A tryptophan on a strand near the C-terminus is the landmark of this site on dihydroneopterin aldolase from Anaplasma phagocytophilum. Most of the remaining surface comes from helices and loops, with hydrophobic side chains set among many charged ones. The binder is an antibody Fv. All structures and outcomes here are computed predictions, and none has been tested experimentally.

The target sequence: MVFQLNIEDLVVFMCIGVYNWERIIKQKVYVSINVTYSSEQGGEFLDYDTFSQRIIELLTAKDYLLLEDAISDVISFIVLEHETTLACEVKIYKPVVSFLRDSKSISISAIWNKDR

The starting Fv: VH: EVQLLESGGGLVQPGGSLRLSCAASGFTISDYVMSWVRQAPGKGLEWVSSINPLSGGTYYADSVKGRFTISRDNSKNTLYLQMNSLRAEDTAVYYCARDPGGYYSPKPSQPVWGQGTTVTVSS VL: QAVLTQPASLSASPGASASLTCTLRSGNIVGHSFVYWYQQKPGSPPQYLLRYNSDSSKQQGSGVPSRFSGSKDASANAGILLISGLQSEDEADYYCMIYAGLDLVFGGGTKLTVL

This is the structural model for those sequences.
């Protein structure tokens, strides 16, 4: 069978962005992940708690400049560690960007498909 | 048939530079995370650097950050490690490694390692 | 984050079994990670043996005998390489490895002696 694991708004405190204060202060970001995977009869299902903890560890271990790089690392991790993955979509947003008075957040999303 | 072949090792003085090459055959390196791993004489394995095929992002162990640069040439299917400001503790056999689970691989994959190339940093 | 600890040496008799442990100092190796195992003989590069996450999520390396198997010990936060029916050619250094993100984290290695 084919399953989807949806994680909506996983909270991560991480350094992200190019401004000097962003290099020093951890920001609250939200990570949403959709993983499409196959599980054969008697196969293993993705465990939400374990999966989420690994992603938090990945994102907090490095100081990212760009959301695109953080997303790429999350997708790469998922594909590397879960070879039954057929597709993966990751979105990261950081709310309350004070220099952008007309916007409440900046977000980036990316989609990976095994056959693409 | 999947193979990795390192070259470019040798004897170099402290403060010198060296460029390692890793020629890949049987697969496309731009489909995989590629890594360098080293082993000092009589010591264990130490990760050095990786390159992410999706973003082209590069990652380094703290011990080499700012001195080493990983890169690739997809037209030659070759991975490189540029090593600058070499120190005695950089003396090791350097292995090129392909991570498992290629992003666009049509079949199951496993880690693949090369034979290694020896770097000696000595006065 | 990640420090993998392996005993420096282990001895076992031919025909017996050897259980090589790989303990993660921080994080949860049992619920999180494939544990990769490599064999290295003197003068040779490391050779991939297998990876193990669970009985339903594992891979035996190409040409690796089935007497090599992986498991985990939750109480010790450890990966385990079991080698049954030990043969003299199994005398080697054994390394465990996990991915921390895209970084490779190696254990210090265990020298297995078959006496």
């Amino acid at each position: 069978m084919v399953f989807q694991l949806n994680i909506e708004d996983l909270v991560v405190f991480m350094c992200i962005g190019v401004y000097n204060w962003e290099r020093i202060i951890k920001q609250k970001v939200y990570v949403s992940i959709n993983v499409t995977y196959s599980s054969e009869q008697g196969g293993e299902f993705l465990d939400y708690d374990t999966f989420s903890q690994r992603i938090i560890e990945l994102l907090t271990a490095k100081d990212y400049l760009l959301l695109e790089d953080a997303i790429s690392d999350v997708i790469s991790f998922i594909v590397l560690e879960h070879e039954t993955t057929l597709a993966c979509e990751v979105k990261i947003y950081k709310p309350v960007v004070s220099f952008l008075r007309d916007s409440k957040s900046i977000s980036i999303s990316a989609i990976w498909n095994k056959d693409r | 048939e999947v193979q990795l072949l390192e070259s470019g090792g040798g004897l170099v003085q402290p403060g010198g530079s060296l460029r390692l090459s890793c020629a890949a055959s049987g697969f496309t390196i731009s489909d995989y995370v590629m890594s360098w791993v080293r082993q000092a004489p009589g010591k264990g394995l130490e990760w050095v650097s990786s390159i992410n095929p999706l973003s082209g992002g590069t990652y380094y162990a703290d011990s080499v950050k700012g001195r080493f640069t990983i890169s690739r040439d997809n037209s030659k299917n070759t991975l490189y490690l540029q090593m600058n400001s070499l120190r005695a503790e950089d003396t090791a056999v350097y292995y090129c490694a392909r991570d498992p689970g290629g992003y666009y691989s049509p079949k199951p994959s496993q880690p693949v390692w090369g034979q290694g190339t020896t770097v000696t940093v000595s006065s | 984050q990640a420090v993998l600890t392996q005993p420096a040496s282990l001895s076992a008799s031919p025909g017996a079994s050897a259980s090589l442990t790989c303990t993660l100092r921080s994080g949860n190796i049992v619920g999180h990670s494939f544990v990769y195992w490599y064999q290295q003989k003197p003068g040779s590069p490391p050779q991939y043996l297998l990876r193990y996450n669970s009985d339903s999520s594992k891979q035996q390396g190409s040409g690796v005998p089935s007497r090599f198997s992986g498991s985990k010990d939750a109480s010790a936060n450890a990966g385990i390489l079991l080698i049954s029916g030990l043969q003299s050619e199994d005398e080697a250094d054994y390394y465990c490895m996990i991915y921390a993100g895209l970084d490779l984290v190696f254990g210090g290695g265990t020298k297995l002696t078959v006496l």

Numbering is sequential along each chain. Binder residues carry VH or VL, and the others belong to the target. At the start, VH L54, VH Y103 and VH Y104 gather around that tryptophan, W112, while VL reaches across to R54, K62 and E83. Each trial modifies the best design so far, the incumbent, and is compared with it.

Trial 1 is VH Y59N+Y104Q, and what it does to predicted binding is weaken it sharply. In the incumbent, VH Y59 lies against K62 and D73 and hydrogen bonds to D73, while VH Y104 rests on W112 and R116. The variant has no reliable pose, so its contacts are unknown. Amides can hydrogen bond but lack a tyrosine's broad face, which makes lost packing a plausible cause, at either position or both.

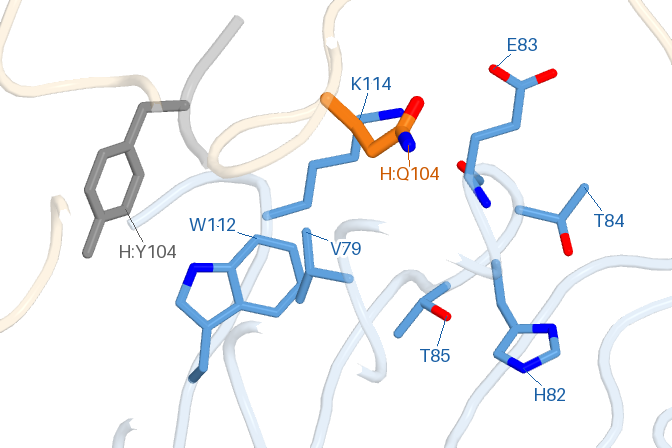
VH Y104Q overlaid on the incumbent's pose near V79, W112 and K114, with the old side chain gray, the new one orange and target residues blue. Dashes in these pictures mark polar contacts in a single prediction; some don't hold up in repeat predictions, and the text doesn't count them.

In trial 2, the VL G31L+D103E change badly hurts modelled binding. VL G31 has no consistent target contact, and VL D103 forms a salt bridge with K62. The variant cannot be placed with confidence. Leucine might restrict a loop conformation that glycine allows, and glutamate carries the charge one carbon farther out, but this pair alone cannot separate those effects.

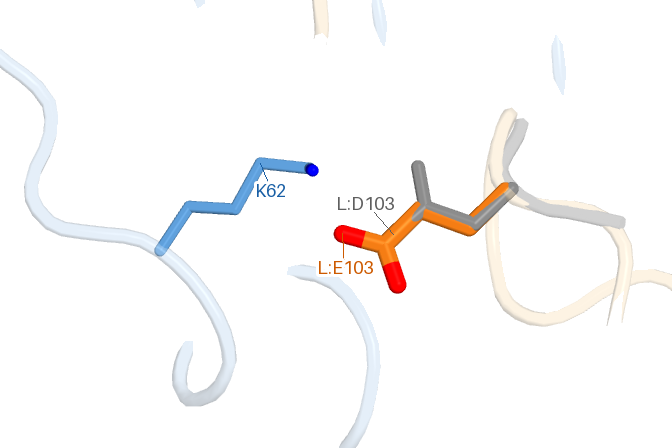
VL D103E beside target K62, overlaid on the incumbent's pose.

Trial 3 takes VL D103E alone, and what it does, basically, is reduce predicted binding. Again the pose is uncertain. Since the charge is unchanged, the K62 salt bridge or the surrounding loop probably suits the shorter aspartate. The drop is smaller than in trial 2, suggesting that VL G31L adds a cost there.

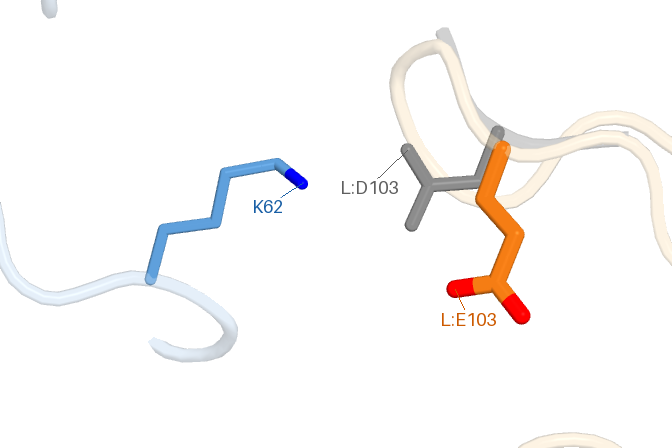
The single change VL D103E on the incumbent's pose, with target K62.

Following VH L54I in trial 4, the complex shows greatly impaired binding in the prediction. VH L54 nestles against I75 and W112, and no dependable pose emerges with isoleucine. The two residues are equal in size, but isoleucine branches closer to the backbone, so shape seems to matter here beyond hydrophobicity. The starting design remains the incumbent.

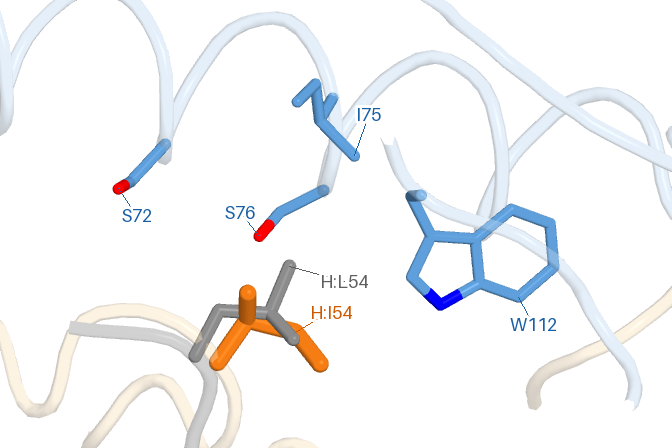
VH L54I overlaid on the incumbent's pose, near S72, I75, S76 and W112.

Trial 5, VL S33Y+S57H, is predicted to strengthen binding. VL S33 in CDR-L1 hydrogen bonds to R54. The tyrosine instead lies against R54 and hydrogen bonds to E57, and VL N28 gains its own bond to E57. Tyrosine plausibly suits this charged pair by offering a ring to the arginine and a hydroxyl to the glutamate. VL H57 touches E44, as the serine does. Both changes carry forward, with their individual shares unresolved.

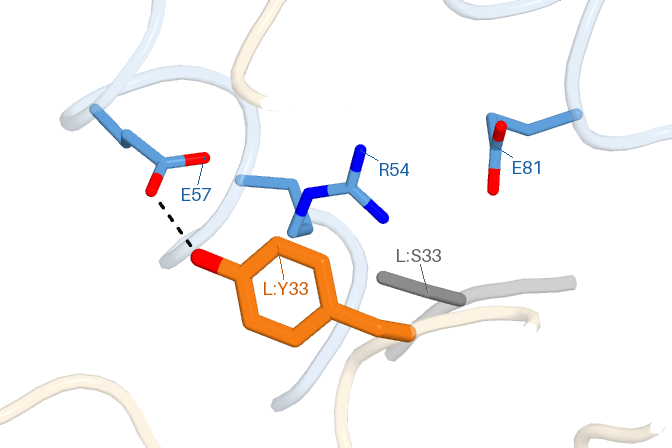
VL S33Y with target R54, E57 and E81.

Under VH G57N+Y103F, trial 6, computed binding is improved. VH G57 makes no lasting contact, whereas asparagine sits against D69 and hydrogen bonds to its backbone and to D73. Nearby, VH S55 picks up a bond to S72. In the current incumbent, VH Y103 contacts S76 and V79 and bonds to the S76 backbone. Phenylalanine gives up that bond but touches W112 as well as S76 and V79. The gain could come from the polar network, the seating of the ring, or both. This pair joins the incumbent.

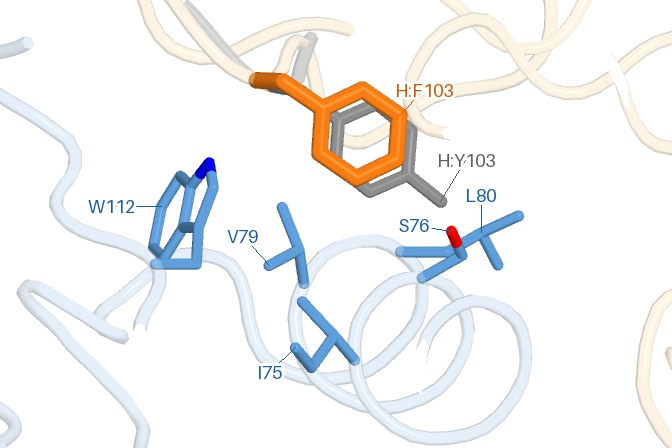
VH Y103F among target I75, S76, V79, L80 and W112.

Trial 7 is VH D31L with VL R51K, and its predicted effect is to weaken binding greatly. Both original residues form salt bridges in the incumbent, VH D31 with R116 and the framework residue VL R51 with E83. Leucine removes one charge, and lysine keeps the other but lacks arginine's flat, multiply bonding tip. Either could be responsible, and there is no trustworthy pose to help decide.

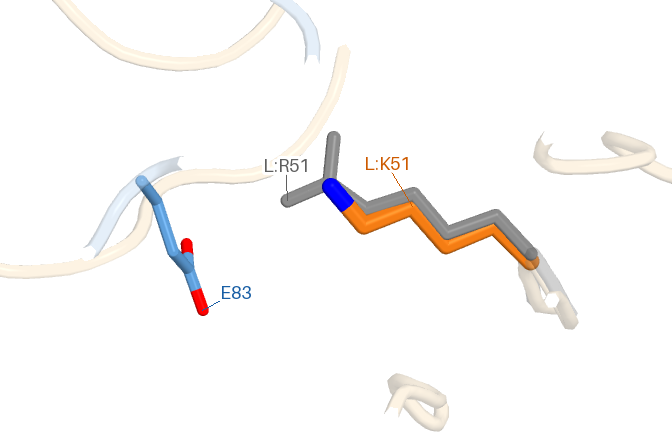
VL R51K overlaid on the incumbent's pose next to target E83.

In trial 8, combining VH F103Y with VL Y33Q severely hurts predicted binding. The first change returns a hydroxyl to the ring that contacts S76, V79 and W112. The second removes the ring that lies on R54 and presents a hydroxyl to E57. The variant's placement is uncertain. Because earlier incumbents accommodate VH Y103, the glutamine is a natural suspect, but they also include one with serine at VL 33, so the cause stays open.

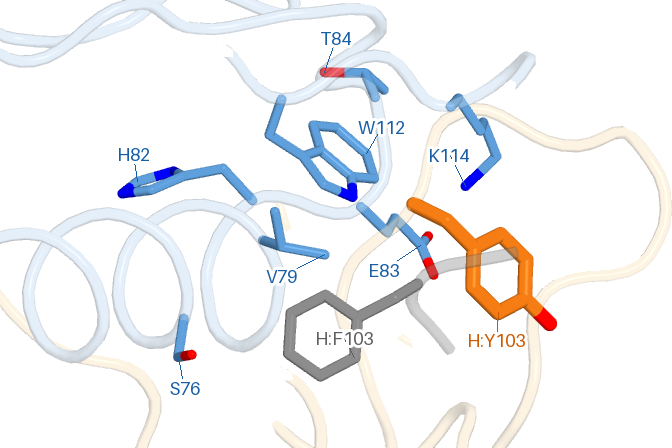
VH F103Y on the incumbent's pose, near S76, V79 and W112.

What VL Y36L does in trial 9 is cut modelled binding steeply. VL Y36 only grazes L80 and E81, and leucine has no regular target contact, yet the whole pose moves. VH S55 loses its bond to S72 and VH N57 loses its hold on D69, while VH P53 comes onto L80 and VH L54 onto S76 and V79. The tyrosine's own contacts hardly explain this. It may support the loops or the pairing of VH with VL.

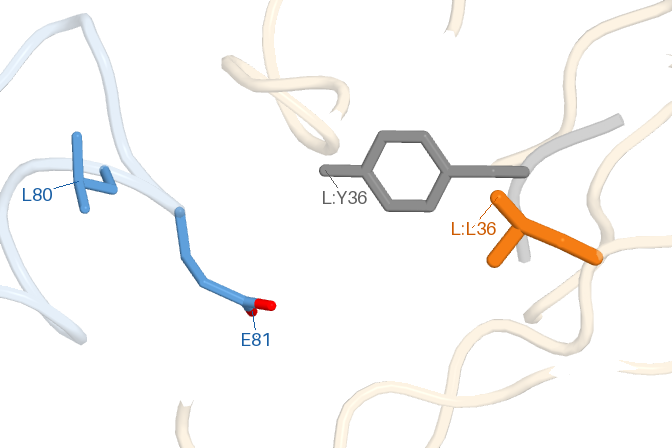
VL Y36L with target L80 and E81.

Following VH F103M in trial 10, the complex shows much poorer predicted binding. VH F103 spans S76, V79 and W112, and the methionine variant yields no convincing pose. Methionine is hydrophobic too, but narrow and flexible, so this patch probably prefers a rigid aromatic face.

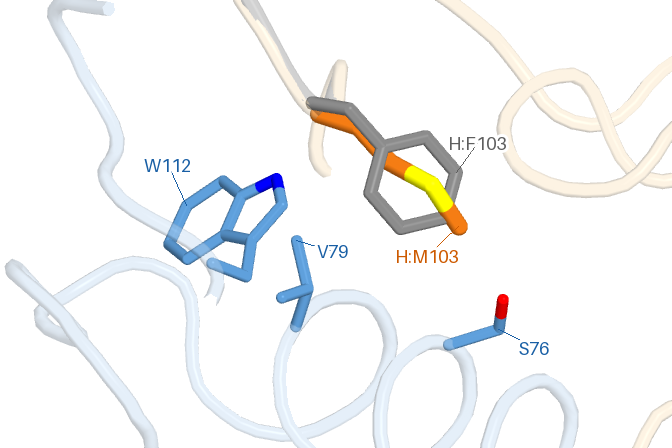
VH F103M beside target S76, V79 and W112.

Trial 11, VH P108N with VL Y99W, is predicted to weaken binding substantially. VH P108 just brushes E83, while VL Y99 rests on L80 and makes a backbone hydrogen bond with R54. The new contacts cannot be read reliably. Losing proline could loosen CDR-H3, and the larger indole could crowd the L80 region, but neither change is tested alone.

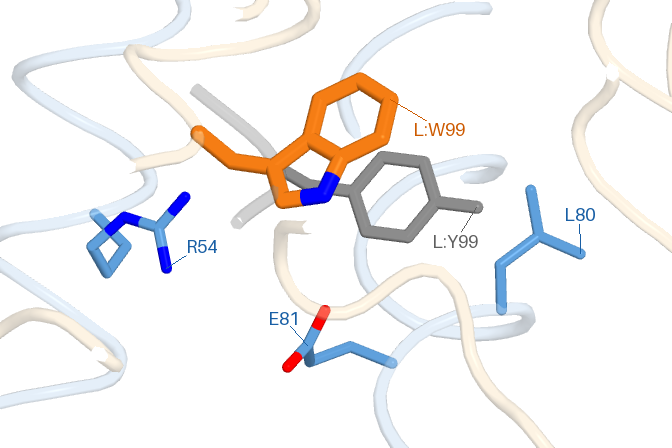
VL Y99W with target R54, L80 and E81.

Under VL H57S, trial 12, modelled binding is improved. The histidine touches E44 and, in this incumbent, hydrogen bonds to the F45 backbone. Serine keeps only the E44 contact, but neighboring VL S56 gains a backbone-to-backbone bond with E44. VH V33 also meets L80, and VL Y99 meets E81. The smaller residue may let CDR-L2 settle against the target loop. This reversion is kept, and it suggests that VL S33Y drives the gain in trial 5.

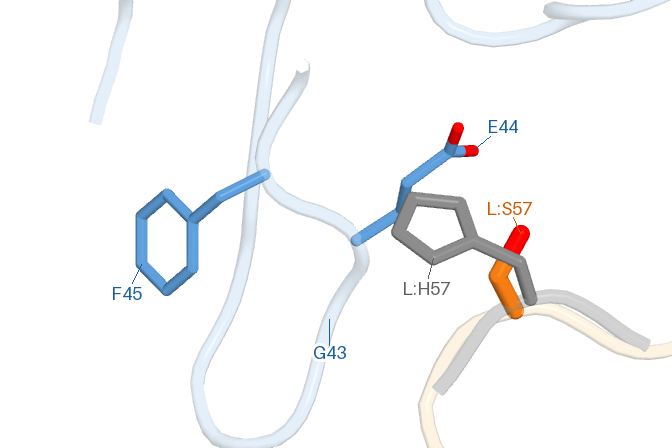
VL H57S alongside target G43, E44 and F45.

Trial 13 is VL Y33F, and what it does to computed binding is weaken it. The ring stays on R54, but its packing and hydrogen bond with E57 disappear, as does the bond from VL N28 to E57. A new contact between VH P100 and L80 evidently does not compensate. Since only a hydroxyl is removed, this is good evidence that reaching E57 matters.

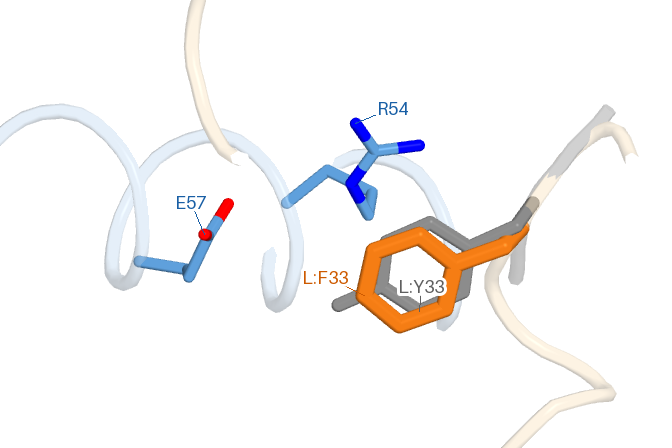
VL Y33F with target R54 and E57.

In trial 14, the VL Y33R+G101W change hurts predicted binding heavily. Arginine still touches R54, but puts two positive charges close together and gives up the E57 contacts. VL G101 lightly touches R54, E57, L58 and F77, and tryptophan there presses on L58 and F77. Elsewhere, VH P100 gains L80 and VL H32 gains D47, while VH V33 loses L80, VH Y59 loses K62 and VL N28 loses E57. Charge repulsion, added bulk or both may be unsettling the interface.

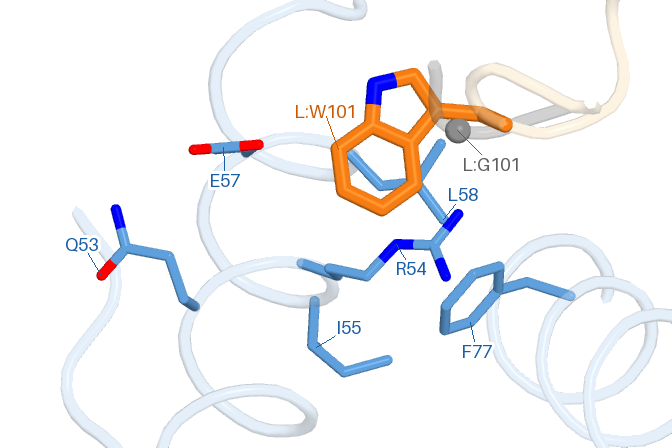
VL G101W near target R54, E57, L58 and F77.

The best design overall is the incumbent from trial 12, which carries VH G57N+Y103F and VL S33Y and is predicted to bind far better than the start.

Its sequence: VH: EVQLLESGGGLVQPGGSLRLSCAASGFTISDYVMSWVRQAPGKGLEWVSSINPLSGNTYYADSVKGRFTISRDNSKNTLYLQMNSLRAEDTAVYYCARDPGGFYSPKPSQPVWGQGTTVTVSS VL: QAVLTQPASLSASPGASASLTCTLRSGNIVGHYFVYWYQQKPGSPPQYLLRYNSDSSKQQGSGVPSRFSGSKDASANAGILLISGLQSEDEADYYCMIYAGLDLVFGGGTKLTVL

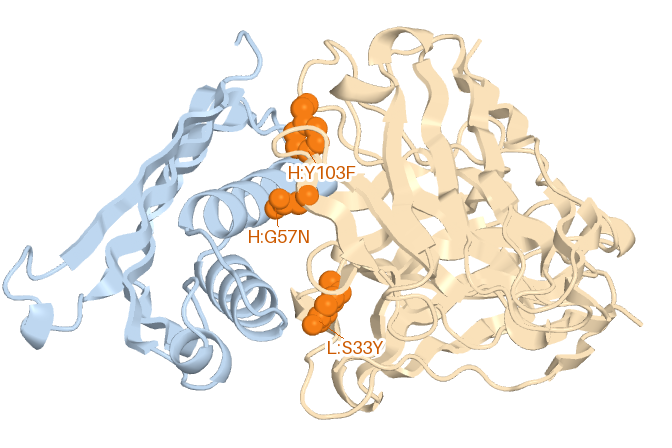
The final complex, with the target pale blue, the binder pale orange and side chains that differ from the start as orange spheres.

For this target, the predictions favor closely shaped hydrophobic contacts bordered by specific polar ones. Around I75, V79 and W112, they favor leucine at VH 54 and phenylalanine at VH 103. At R54 and E57, they favor tyrosine at VL 33, hydroxyl included. K62 is better served by aspartate than glutamate at VL 103, and the E44 loop by serine than histidine at VL 57. VL Y36 is worth keeping despite its slight contact.

With support only from paired changes, the predictions also favor VH N57 and VH Y59 as hydrogen bonding partners for the acidic D69 and D73 patch, tyrosines at VH 104 and VL 99 against W112 and L80, and VL R51 opposite E83. They argue against replacing interface rings with flexible chains, and against combining positive charge beside R54 with bulk at VL 101. Be wary of swaps that look conservative, too: leucine to isoleucine, aspartate to glutamate and tyrosine to phenylalanine each cost predicted binding somewhere on this interface.